# Maturing a Minibinder Against a Bacteroidota NTPase

The target was an NTPase, an enzyme that hydrolyzes nucleoside triphosphates, from a Bacteroidota bacterium; the chain shown may be one domain of it.

Target sequence: MIYILAGDIRTGKTTALREWVDTWDNVKGILCPDNKEDIRYLHNIESKENFPLQVPEVGEKTISVGRYHFLEDSFNLANYFLIKTFDEYDFEFLVLDELGKLELNNQGIHQATKYIVDQYKSNDDKNLLLVVRTSLVNDIIAHYGIKSFQIVAKEMLP

The binding site mixed greasy and charged surface. Tyr3, Phe93, Ile151 and Val152 lay on strands, Thr134, Val137 and Met156 on helices, and Trp24, Glu92, Asp124, Phe149 and Pro158 in loops.

The binder was an 84-residue minibinder that met this site with an N-terminal loop, helix 1, helix 2 and the loop that follows.

Starting design: MVKITEEFIEKQAEDWQKVIAFVEKLLKKELGDDYTEDDLKKASKIIFLDLMKKEGNPESRLSLDEQIEFAKKLAEKYIELKKQ

Structures and binding effects alike were computed with a model, not measured in a laboratory. Each candidate below was built on the best design so far, which at the outset was the starting design.

## Phe8→Gln and Lys45→Gln

Phe8, on the binder's helix 1, packed against target Ile151. Lys45, on helix 2, lay against target Trp24 and formed a salt bridge with Glu92. Binding to the target after both substitutions: reduced, tentatively, by the model's prediction. The best design so far was kept. Gln8 lost its steady contact, while Gln45 touched Trp24 and Pro158 but could not keep the salt bridge, being uncharged. Either loss may have contributed.

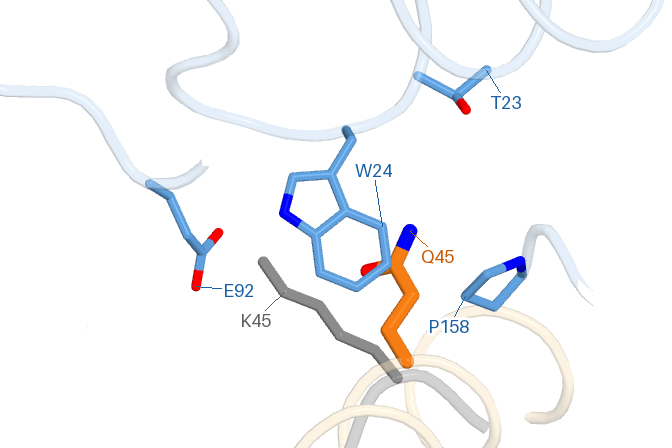
Lys45→Gln with target residues Thr23, Trp24, Glu92 and Pro158; the old side chain is gray, the new one orange and the target's residues blue. The close-ups each come from a single predicted structure, whose polar contacts are dashed; the text follows the consensus of the predictions, so the two can differ.

## Leu49→Met and Glu55→Ser

Leu49, on helix 2, packed on target Trp24 and Phe93; Glu55, further along that helix, only grazed Gln150. If the binder took on this pair, its engagement with the target would likely be preserved, so neither change was carried forward. Met49 kept both of its predecessor's contacts, and Ser55 gained a hydrogen bond to Gln150. One nonpolar side chain replacing another probably explains why position 49 changed so little.

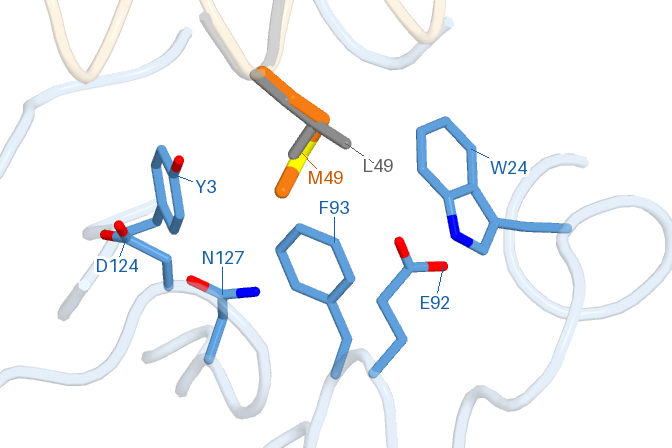
Leu49→Met beside target residues Trp24, Glu92, Phe93 and Asp124.

## Glu6→Leu and Leu49→Phe

Glu6, on helix 1, packed on target Thr134, and Leu49 again covered Trp24 and Phe93. The variant was predicted to bind the target about as well as the best design so far, which stayed in place. Leu6 still met Thr134, and Phe49 held both aromatic neighbors. Position 49 seemingly had room for a larger nonpolar side chain.

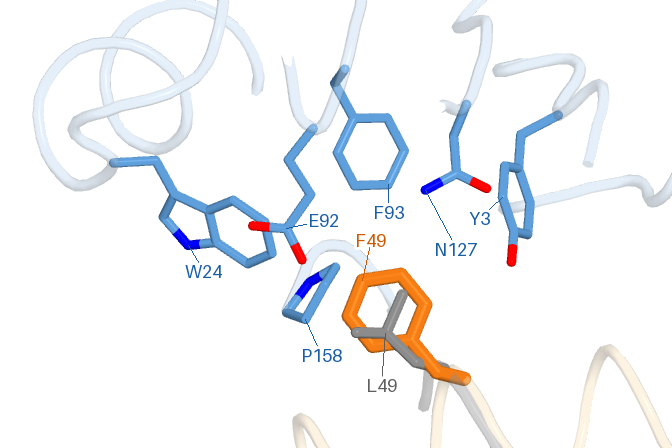
Leu49→Phe beside target residues Tyr3, Trp24, Glu92 and Phe93.

## Gln12→Trp and Pro58→Phe

Gln12, on helix 1, hydrogen-bonded through its side chain to the backbone of target Ile151 and packed on Met156. Pro58, in the loop after helix 2, packed on Phe149. As far as binding the target went, the pair was predicted to be detrimental, and it was dropped. Trp12 kept only Met156, whereas Phe58 gained contact with Ile151. Elsewhere, Phe8 lost its Ile151 contact and Ile4 its backbone hydrogen bond to Asn138, which may have outweighed the gains.

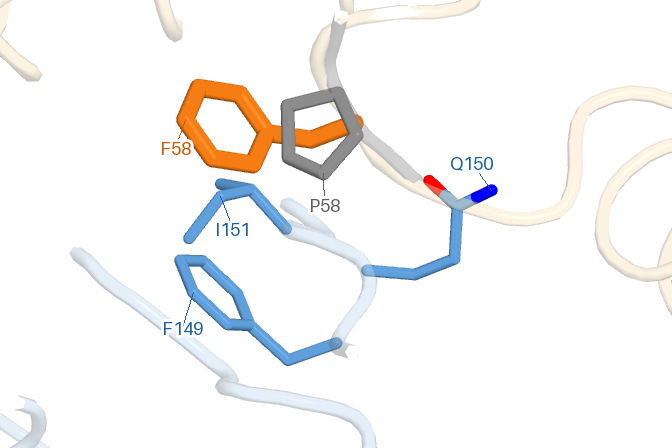
Pro58→Phe with target residues Phe149, Gln150 and Ile151.

## Ile9→Val and Asn57→Ser

Ile9, on helix 1, packed on target Ala6, Thr134 and Ile151. Asn57, in the loop after helix 2, only brushed Phe149 and Gln150. For this binder, the two substitutions together were predicted to help binding, and both were carried forward in a new best design. Val9 touched Ala6 and Ala153, while Ser57 made the same faint contacts as before. Trp16 also gained a side-chain hydrogen bond to the backbone of Glu155, a plausible contributor, though the test did not separate the two edits.

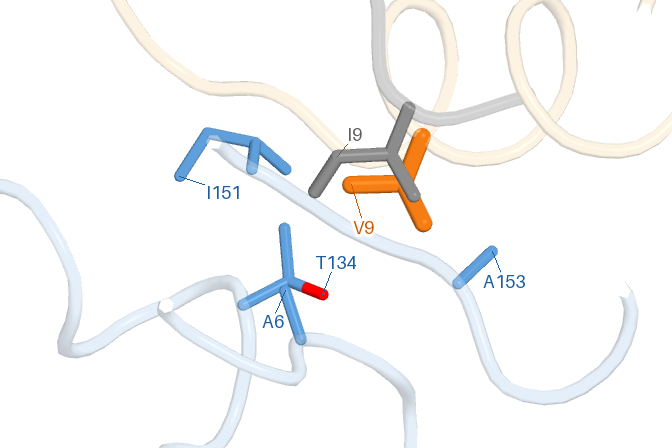
Ile9→Val with target residues Ala6, Thr134, Ile151 and Ala153.

## Lys3→Glu and Phe48→Leu

Lys3, in the N-terminal loop, lightly touched target Asn138. Phe48, on helix 2, packed on Tyr3, Val152, Met156 and Pro158. What this pair produced, where the target was concerned, was unaltered binding, according to the prediction; the best design so far did not change. Glu3 still just reached Asn138, but Leu48 kept only Met156. The contacts do not explain why so much lost packing went unpunished.

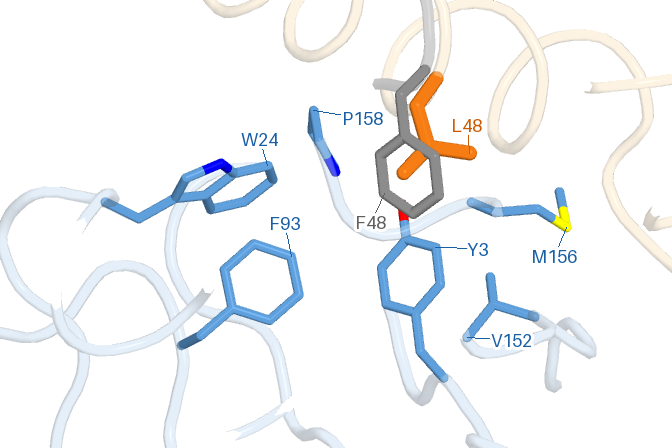
Phe48→Leu with target residues Tyr3, Val152, Met156 and Pro158.

## Thr5→Leu and Pro58→Val

Thr5, in the N-terminal loop, made slight contact with target Thr134, and Pro58 packed on Phe149. Binding to the target after these substitutions: strongly reduced, tentatively, in the model's estimate. The best design so far was retained. The model could not place this variant reliably at the site, so there were no trustworthy new contacts from which to draw a reason or to separate the two edits.

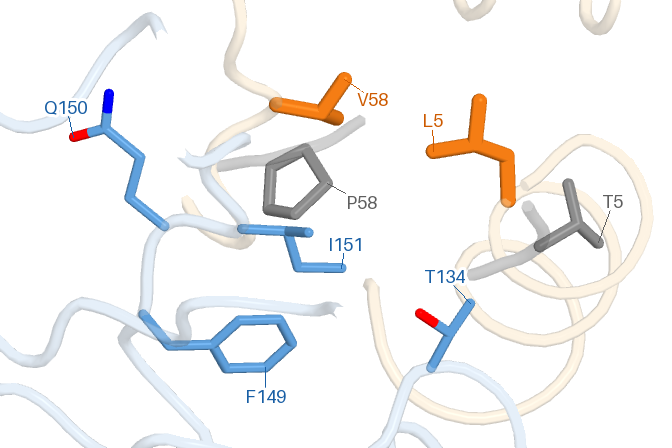
Thr5→Leu and Pro58→Val with target residues Thr134, Phe149, Gln150 and Ile151.

## Leu49→Tyr and Met52→Tyr

Leu49 packed on target Trp24 and Phe93. Met52, a turn further along helix 2, packed on Tyr3, Gln150, Val152 and Met156, and its backbone hydrogen-bonded to Gln150. With both tyrosines, the binder's engagement with the target would likely be impaired, and neither was kept. Tyr49 gained a hydrogen bond to Glu92 but lost Trp24; Tyr52 lost Val152. Since phenylalanine had been tolerated at 49, size alone is an unlikely explanation there, and the added polarity may have mattered.

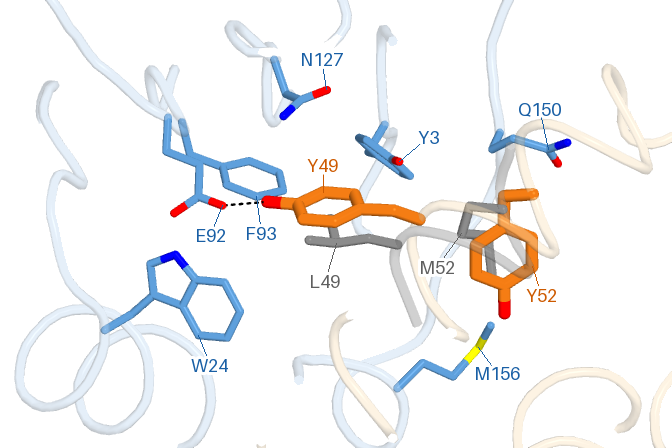
Leu49→Tyr and Met52→Tyr with target residues Tyr3, Trp24, Glu92, Phe93 and Gln150.

## Phe48→Asp and Pro58→Glu

Phe48 packed on target Tyr3, Val152, Met156 and Pro158, while Pro58 covered Phe149. This variant was predicted to bind the target far less tightly than the best design so far, which remained unchanged. Again the model gave no dependable placement. Putting a negative charge among mostly nonpolar neighbors at position 48 was probably costly, but Pro58→Glu could have shared the blame.

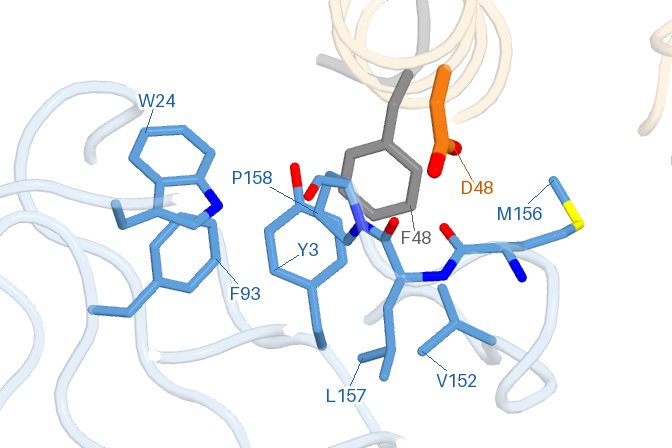
Phe48→Asp with target residues Tyr3, Val152, Met156 and Pro158.

## Phe8→Val and Gln12→Glu

Phe8 packed on target Ile151. Gln12 hydrogen-bonded to that residue's backbone and packed on both Ile151 and Met156. As far as binding the target went, this pair was predicted to be detrimental and was set aside. Val8 had no steady contact, and Glu12 only skimmed Met156. Valine is smaller than phenylalanine and probably could not fill the same space, though the change at 12 may also have hurt.

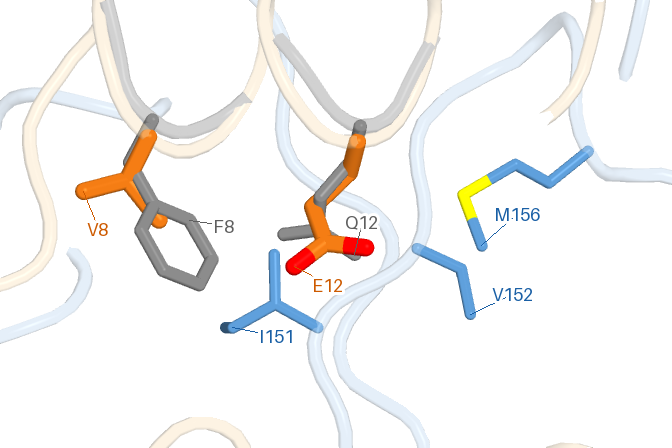
Phe8→Val and Gln12→Glu with target residues Ile151, Val152 and Met156.

## Phe8→Tyr and Met52→Leu

Phe8 packed on target Ile151; Met52 packed on Tyr3, Gln150, Val152 and Met156, with a backbone hydrogen bond to Gln150. For this binder, the combination was predicted to help binding, and both residues entered the new best design. Tyr8 kept Ile151. Leu52 kept its backbone bond and every packing partner except Val152. The salt bridge from Lys45 to Glu92 disappeared, yet Ile4 gained Phe149. Keeping an aromatic ring at 8 and a nonpolar side chain at 52 likely preserved the core contacts, but the source of the gain is unclear.

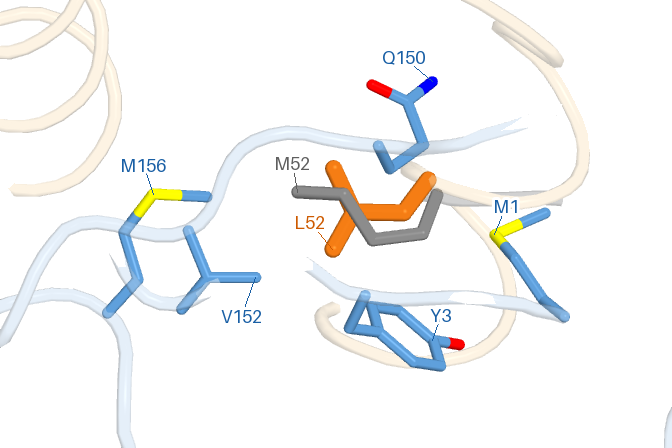
Met52→Leu with target residues Tyr3, Gln150, Val152 and Met156.

## Gln12→Ile and Asp38→Ser

Gln12 now held only its side-chain hydrogen bond to the backbone of target Ile151, and Asp38, on helix 2, had no steady target contact. What the pair produced, where the target was concerned, was predicted to be unaltered binding, and the best design so far stood. Ile12 gave up the hydrogen bond but packed on Ile151, Val152, Ala153 and Met156. Ser38 remained out of contact. Nonpolar packing may have offset the lost bond.

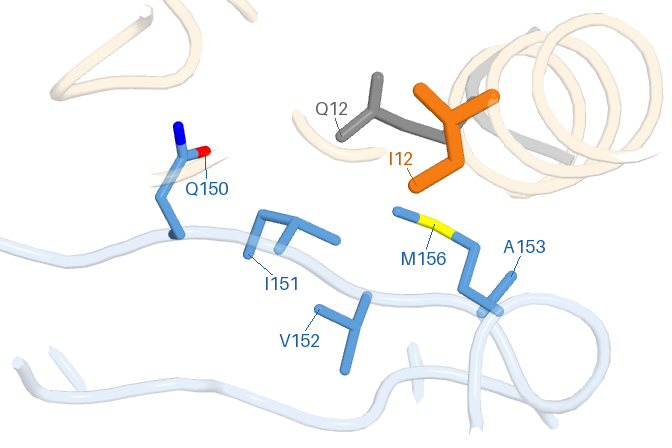
Gln12→Ile with target residues Ile151, Val152, Ala153 and Met156.

## Ala13→Val and Leu49→Ala

Ala13, on helix 1, packed on target Glu155, and Leu49 packed on Trp24 and Phe93. Binding to the target after this pair of substitutions: reduced, tentatively, as predicted. The best design so far was left alone. Val13 still met Glu155, but Ala49 lost both aromatic partners and barely reached Tyr3. Alanine was probably too small for position 49.

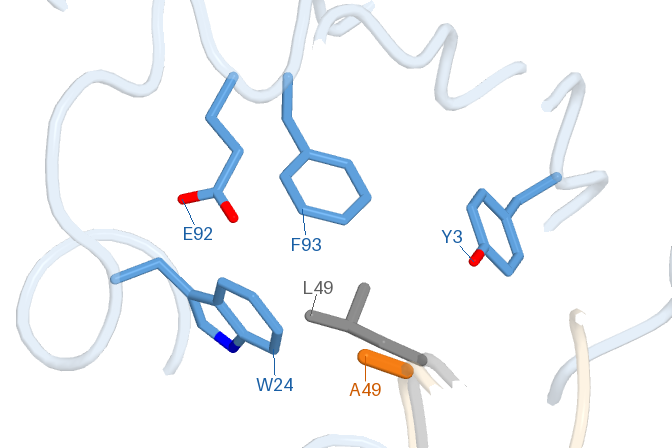
Leu49→Ala with target residues Tyr3, Trp24, Glu92 and Phe93.

## Gln17→Lys and Phe48→Leu

Gln17, on helix 1, lightly touched target Glu155, and Phe48 packed on Tyr3, Val152, Met156 and Pro158. If the binder took on these changes, its engagement with the target would likely be impaired; they were not adopted. Lys17 made no steady contact, and Leu48 kept only Met156. Trp16 lost its bond to the Glu155 backbone and Lys53 its salt bridge with Asp124, although Gln12 gained contacts. The smaller side chain at 48 may have left the site underfilled.

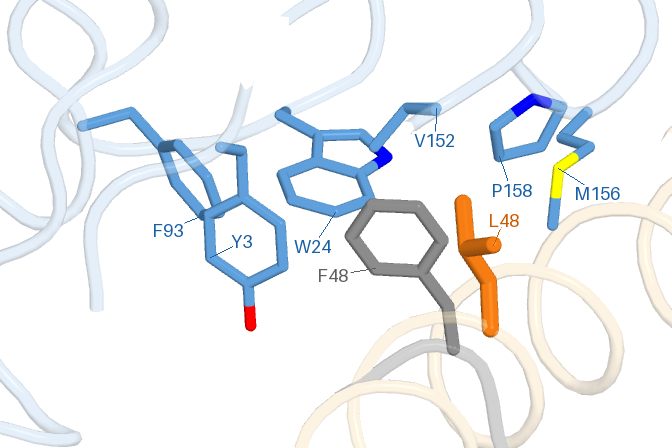
Phe48→Leu, from the pair with Gln17→Lys, beside target residues Tyr3, Val152, Met156 and Pro158.

## Lys3→Glu and Phe48→Leu, on the newer background

This pair had been tried before Tyr8 and Leu52 were in place. Lys3 still grazed target Asn138, and Phe48 retained its four partners. Here the variant was predicted to bind the target less tightly than the best design so far, which was kept. Glu3 still grazed Asn138, and Leu48 again held only Met156. Trp16 lost its Glu155 bond and Leu52 its Met156 contact. The cost of the smaller Leu48 may therefore depend on its surroundings.

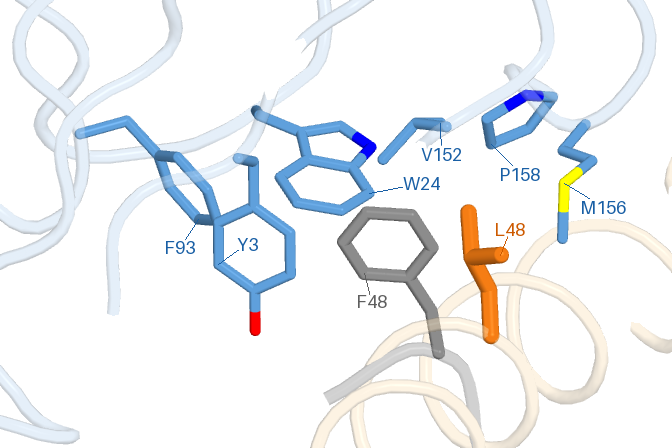
Phe48→Leu on the background with Tyr8 and Leu52, beside target residues Tyr3, Val152, Met156 and Pro158.

## Lys3→Glu and Ser44→Ala

Lys3 brushed target Asn138, and Ser44, on helix 2, brushed Pro158. As far as binding the target went, the pair was predicted to be neutral, and it was not carried forward. Both new residues made the same faint contacts as the old. With so little touching the target at either position, a small effect is unsurprising.

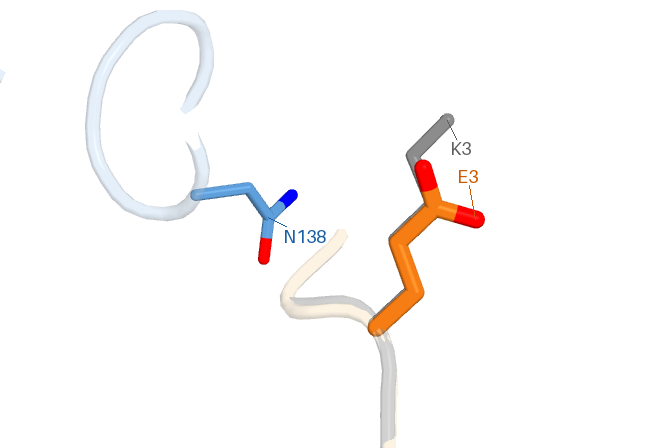
Lys3→Glu with target residue Asn138.

## Glu6→Gln and Ser57→Glu

Glu6 packed on target Asp8 and Thr134, with its negative charge close to that of Asp8. Ser57 made only faint contact with Phe149 and Gln150. For this binder, the pair was predicted to hinder binding, so the best design so far stayed. Gln6 removed the like charge and hydrogen-bonded to Thr134; Glu57 hydrogen-bonded to Ser148; Lys45 gained salt bridges with Asp25 and Glu92. These apparent gains do not explain the decline.

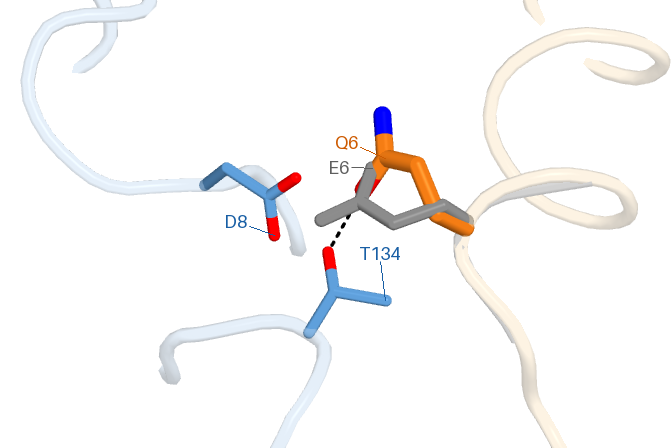
Glu6→Gln with target residues Asp8 and Thr134.

## The overall best design

The overall best design carried Phe8→Tyr, Ile9→Val, Met52→Leu and Asn57→Ser, and was predicted to bind far better than the starting design.

Final design: MVKITEEYVEKQAEDWQKVIAFVEKLLKKELGDDYTEDDLKKASKIIFLDLLKKEGSPESRLSLDEQIEFAKKLAEKYIELKKQ

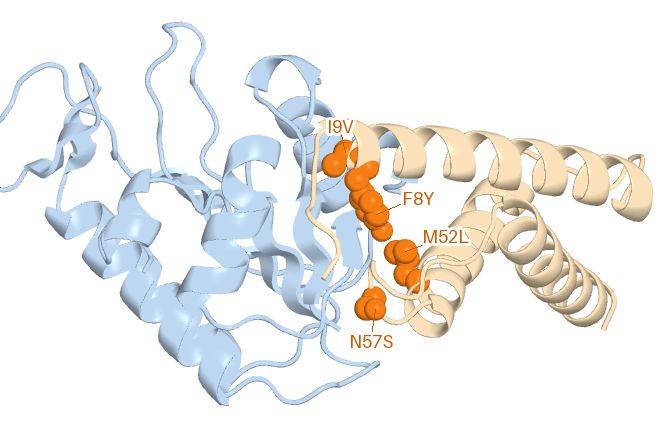
The whole final complex, with the target pale blue, the binder pale orange and the side chains that differ from the start shown as orange spheres.

## What this target wants from a binder

The predictions favor an aromatic residue at binder position 8, against target Ile151: phenylalanine and tyrosine kept that contact, while glutamine and valine lost it in weaker pairs. At 48, phenylalanine is the safer choice beside Tyr3, Val152, Met156 and Pro158. Leucine was neutral once but accompanied losses twice on the newer background, and aspartate accompanied a large loss.

Position 49 favors a sizable nonpolar side chain over Trp24 and Phe93. Leucine, methionine and phenylalanine looked interchangeable, whereas alanine and tyrosine appeared in weaker pairs. Position 52 favors leucine or methionine near Tyr3 and Gln150; tyrosine there was tested only alongside Tyr49. Valine at 9 and serine at 57 arrived together, so their shared benefit cannot be divided.

Proline at 58 is best left against Phe149, since phenylalanine, valine and glutamate all came with predicted losses, though never alone. Position 12 seems to accept glutamine's hydrogen bond or isoleucine's packing, with tryptophan and glutamate less promising. Above all, the predictions advise against burying charge in the greasy patch around position 48, and against counting new polar contacts as proof of improvement: several weaker candidates gained them too.